# Nanobody designs against a Baekduia cupredoxin-like protein

The nanobody covers a patch of β-strands and adjoining loops on an EfeO-type cupredoxin-like domain-containing protein from Baekduia. This surface mixes threonines and aliphatic side chains with charged residues, mostly arginines. All structures are computed, and every binding outcome is a prediction drawn from them, not a measurement.

Target sequence: MIADAPQPVVAHAATATATATATATATTTAVGVGEREFAIAVYRPRVGVGTLRFSVRNLGEDDHDLVVRRAGRTVGTLDLVRPGATGVLRLTLRRPGRYQLVCTLADHEARGMHAILRVLARRRAGT

Starting nanobody, the first lead: QVQLVETGGGLVQAGGSLRLSCAASGRIFRLLSIAWFRQAPGTEREFVALINNDGRTRYADSVKGRFVISRDNDKNMAYLQMNSLKSEDTAIYYCGASRQTDPDVLLPPEEYDYWGQGTQVTVSS

Numbering is sequential along each chain and follows no antibody scheme. Residues belong to the binder unless marked as the target's.

## Design 1

The replacements are R56->E in CDR2 and R99->F, D102->F and V105->Y in CDR3. R56 lies against the like-charged target R73, and R99 makes a backbone hydrogen bond with target T77. D102 touches target V75, while V105 meets target T92 and R94.

Predicted binding goes down, and no reliable pose emerges. Three new aromatic rings may crowd CDR3, but no replacement is isolated.

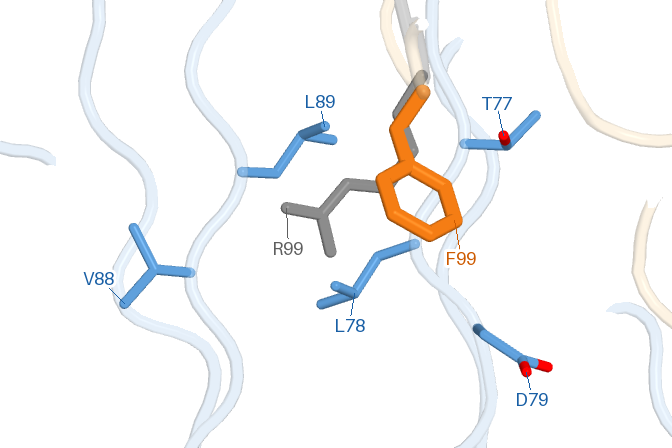
R99->F overlaid on the earlier pose near target T77, V88 and L89, with the old side chain gray, the new one orange and target residues blue. These views use one predicted model apiece and draw its polar contacts as dashes; the description keeps to bonds found in a majority of the models.

## Design 2

V105->Y is now made alone, where valine rests against target T92 and R94.

No effect on affinity is expected, and the current lead stays. The pose shifts, with tyrosine keeping R94 but leaving T92. The ring seems to be accommodated without adding anything.

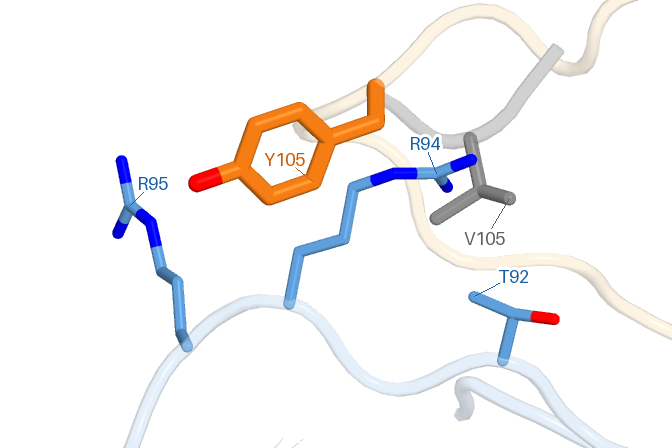
V105->Y beside target T92, R94 and R95.

## Design 3

This design combines L31->Q in CDR1 with Q100->L in CDR3. L31 contacts target T77 and hydrogen-bonds to it through its own backbone. Q100 lies against target L91 and T92, bonding to the T92 backbone.

The binder is predicted to hold the target more loosely than the current lead does, and its placement is uncertain. Leucine cannot make glutamine's side-chain hydrogen bond, though the more polar residue at 31 could also matter.

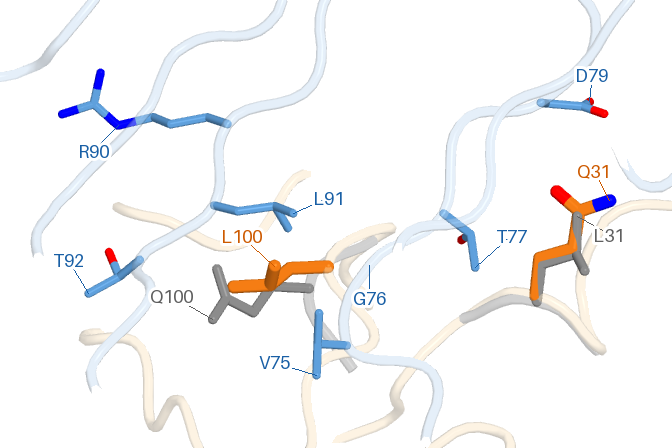
Q100->L and L31->Q overlaid on the earlier pose near target T77, L91 and T92.

## Design 4

V105->P changes the valine next to target T92 and R94.

Modelled binding falls, leaving no dependable pose. Proline restricts the backbone and lacks an amide hydrogen, so it may distort CDR3 where tyrosine does not.

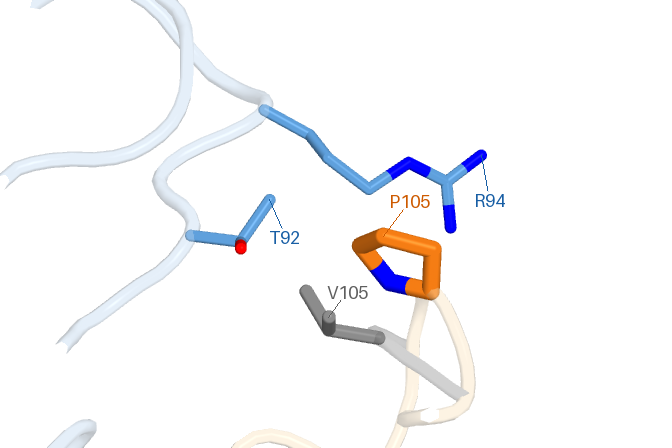
V105->P overlaid on the earlier pose near target T92 and R94.

## Design 5

The replacements are R27->K and I28->F in CDR1, N53->D in CDR2 and E111->I in CDR3. R27 forms a salt bridge with target D79, which I28 also touches. N53 grazes target T74 and T77, and E111 pairs with target R90.

The expected effect on affinity is detrimental, and the complex is poorly defined. Isoleucine cannot pair with R90 and lysine may not reach D79, but neither change is tested separately.

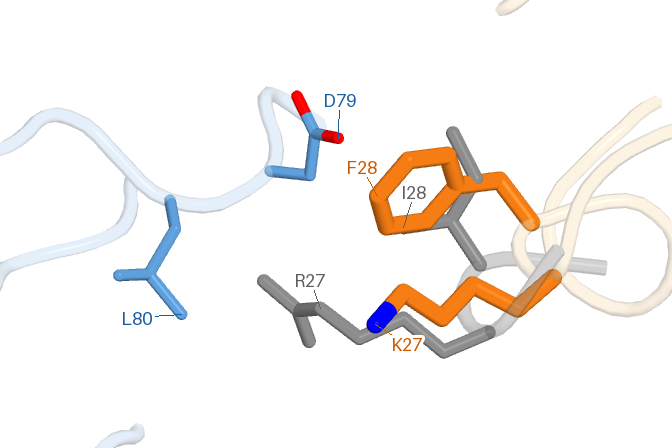
I28->F and R27->K near target D79 and L80.

## Design 6

Here L31->G, R56->M, T101->I and D102->N come together. L31, R56 and D102 contact target T77, R73 and V75, respectively. In CDR3, T101 hydrogen-bonds to the backbone of target T74 and V75.

The predicted hold is looser than the current lead's, with no trustworthy pose. Lost leucine packing or a β-branched isoleucine crowding the strand could contribute.

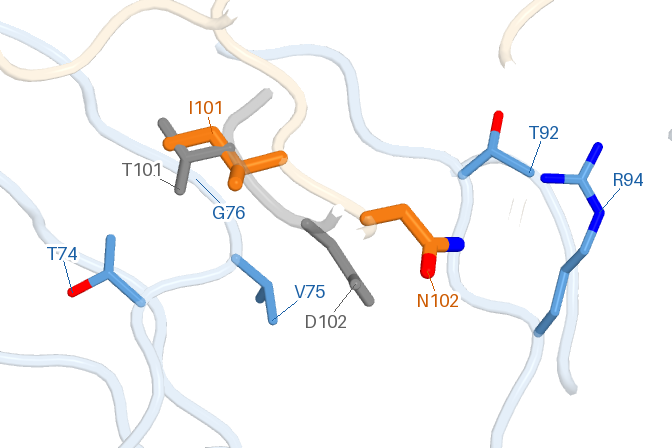
T101->I and D102->N near target T74, V75 and G76.

## Design 7

This design makes L31->H, R56->E, R99->F and L107->R. L31 and R99 both meet target T77, and R56 sits by target R73. L107, in CDR3, has no persistent target contact.

Computed binding goes down, and the binder finds no clear position. R56->E and R99->F recur from design 1, but their companions prevent assigning the loss to either.

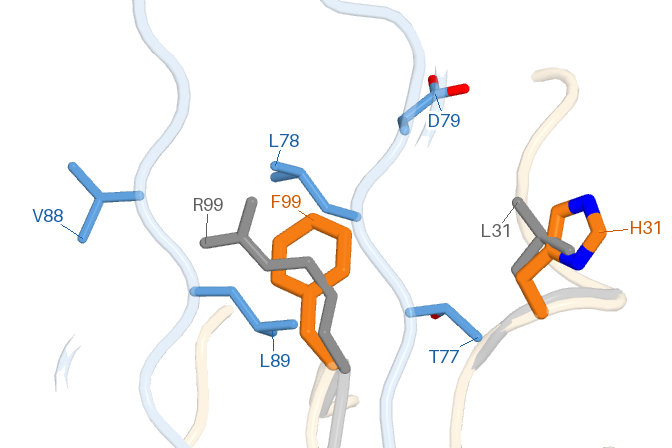
R99->F and L31->H overlaid on the earlier pose near target T77, D79 and L89.

## Design 8

D104->N alters the CDR3 aspartate that forms a salt bridge with target R95.

The predicted effect on affinity is unfavorable, and no reliable pose remains. Asparagine keeps roughly the same shape without the charge, suggesting that this ion pair helps anchor the loop.

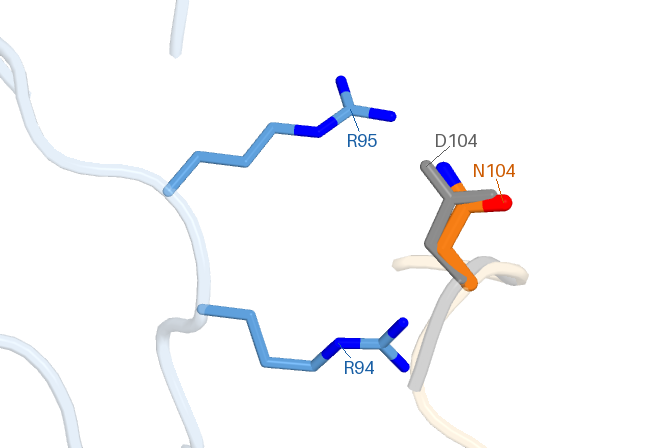
D104->N beside target R94 and R95.

## Design 9

R99->K, Q100->R, D102->G and D104->T all fall in CDR3. The original residues contact target T77 and L89, L91 and T92, V75, and R95, respectively.

The binder is expected to grip more loosely than the current lead, and its pose is unresolved. Removing two acids and adding an arginine probably suits this basic surface poorly, consistent with design 8.

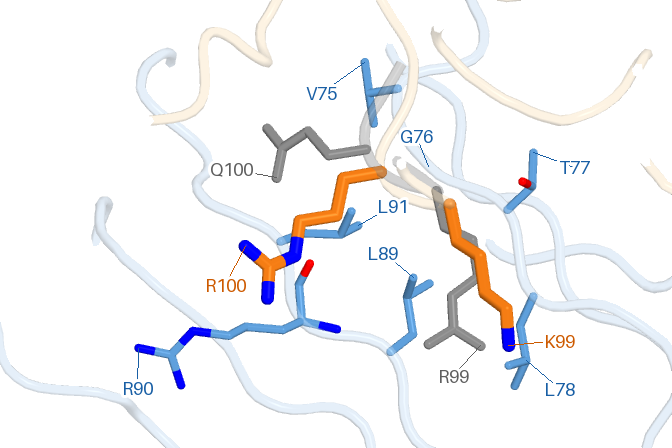
Q100->R and R99->K overlaid on the earlier pose near target T77, L89 and R90.

## Design 10

The replacements are I28->G, D54->N, R99->Q and T101->L. I28 touches target D79, while D54 in CDR2 has no lasting contact. R99 meets target T77 and L89, and T101 bonds to the backbone of target T74 and V75.

Predicted binding rises greatly, and this becomes the current lead. In a shifted pose, Q99 hydrogen-bonds to the backbone of target V88 and keeps the L89 contact. L101 retains the backbone pairing with V75 and lies against target V75 and G76. G28 only brushes D79, and N54 stays free. L31 now reaches D79, and D102 gains a salt bridge with target R95.

Leucine, which branches farther out than design 6's isoleucine, may fit the strand well, and glutamine removes a positive charge from a basic neighborhood. The gain belongs to all four replacements jointly.

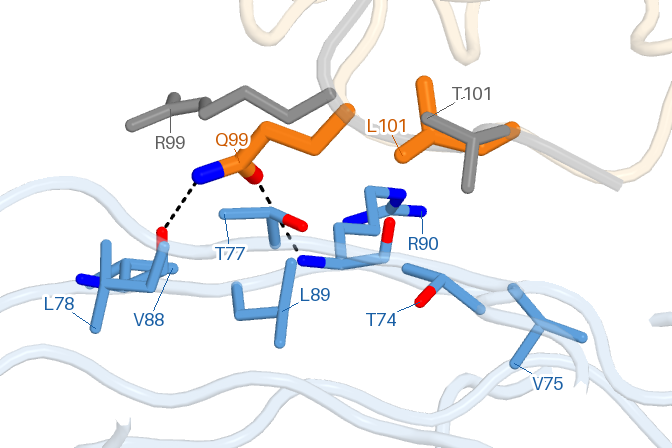
R99->Q and T101->L near target V75, T77, V88 and L89.

## Design 11

V105->F replaces the valine that still contacts target T92 and R94.

The modelled effect on affinity is detrimental, so the current lead stays. The pose shifts, phenylalanine trades T92 for target R95, and Q100 gains contact with T92. Tyrosine also leaves T92 in design 2, on an earlier lead and without a predicted penalty, so that lost contact does not fully explain the result.

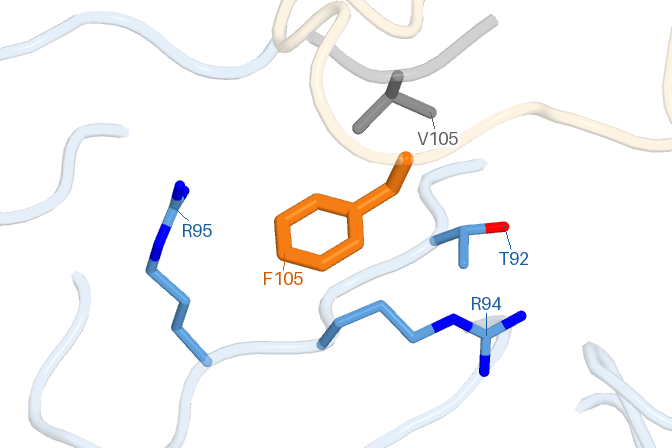
V105->F beside target T92, R94 and R95.

## Design 12

This design pairs R56->E with E111->Q. In the current lead, R56 has no stable contact, and E111 only skims target R90 and T92.

The binder is predicted to hold on more tightly and becomes the current lead. As the pose shifts, E56 forms a salt bridge with target R73, Q111 lightly touches target T51, R90 and T92, and D102 loses its bridge to target R95. Charge complementarity at R73 is a plausible cause, though it is not isolated and does not rescue designs 1 and 7.

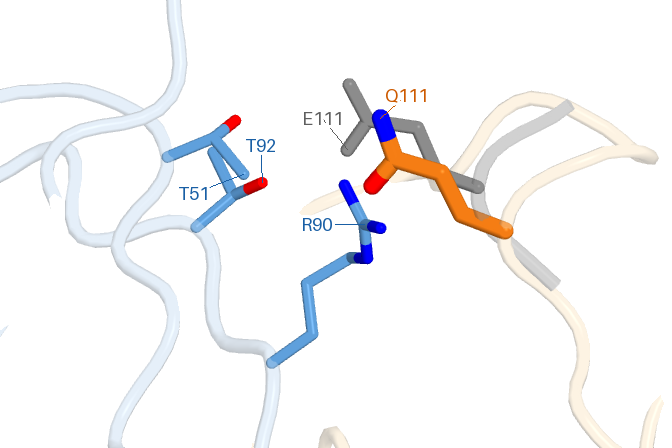
E111->Q near target T51, R90 and T92.

## Design 13

L31->F accompanies L106->N in CDR3. L31 rests against target T77 and D79, while L106 makes no regular contact.

Expected binding drops, and neither replacement is kept. The pose moves, and F31 contacts T77, adding a backbone hydrogen bond, but leaves D79. N106 just brushes target R94. The ring may fit less well than leucine, or L106 may help shape its loop.

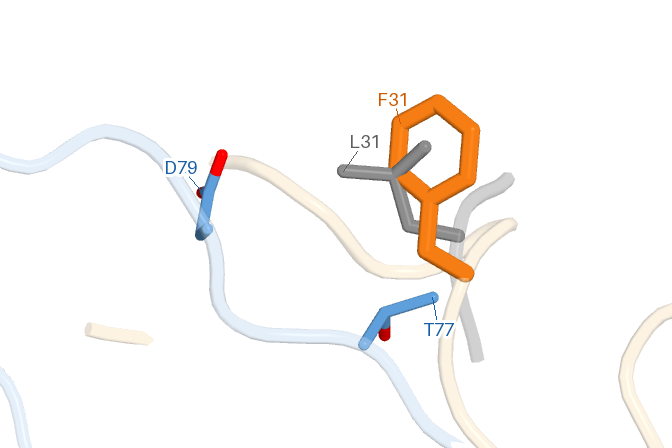
L31->F beside target T77 and D79.

## Design 14

L107->I changes a residue that only grazes target T92.

The predicted effect on affinity is beneficial, making this the current lead. Isoleucine touches T92 just as lightly, but D102 regains its salt bridge with target R95. The benefit is probably indirect, perhaps through the shape of CDR3.

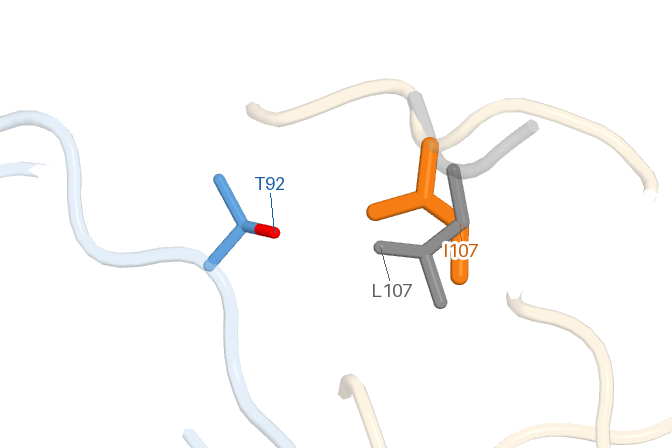
L107->I near target T92.

## Design 15

The replacements are R27->H and D102->E. R27 pairs with target D79, while D102 touches target V75 and pairs with target R95.

The modelled hold is far looser than the current lead's. In a shifted pose, H27 has no sustained contact and E102 merely grazes target R70. Histidine is shorter and mostly neutral, and glutamate may be too long here. Losing both salt bridges probably contributes.

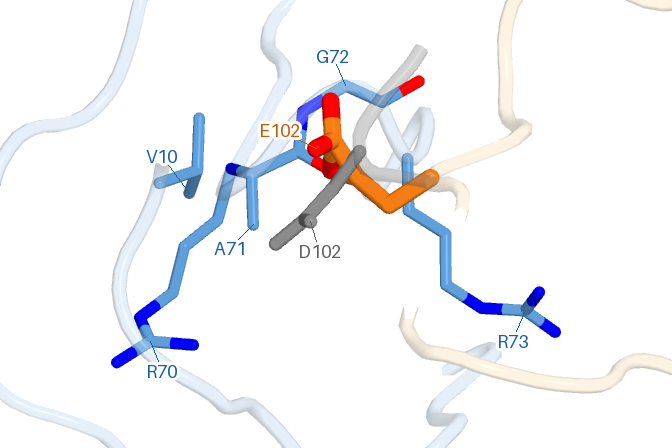
D102->E near target R70 and R73, with the previous binder overlaid on the new pose.

## The best design and what the target favors

Design 14 is the best overall, with a confidently modelled interface and far stronger predicted binding than the start. It carries I28->G, D54->N, R56->E, R99->Q, T101->L, L107->I and E111->Q.

Final sequence: QVQLVETGGGLVQAGGSLRLSCAASGRGFRLLSIAWFRQAPGTEREFVALINNNGETRYADSVKGRFVISRDNDKNMAYLQMNSLKSEDTAIYYCGASQQLDPDVLIPPEQYDYWGQGTQVTVSS

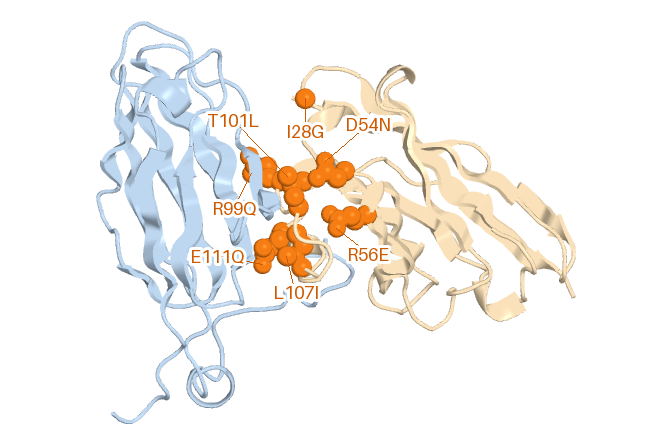
The final complex, with the target pale blue, the binder pale orange and side chains that differ from the start as orange spheres.

The predictions favor a CDR3 that follows the target's strands. Glutamines at 99 and 100 bond to the backbone of target V88 and T92, and Q111 meets target R90 and T92. Aliphatic residues supply the packing: L31 at target T77 and D79, L101 at target V75 and G76, and V105 at target T92 and R94. Isoleucine at 107 appears to help indirectly.

Around this core, the predictions favor complementary charges: R27 for target D79, E56 for target R73, and aspartates at 102 and 104 for target R95. Single replacements argue against neutralizing D104 or placing proline or phenylalanine at 105. Combined replacements argue, less firmly, against disturbing R27, L31, Q100 or D102.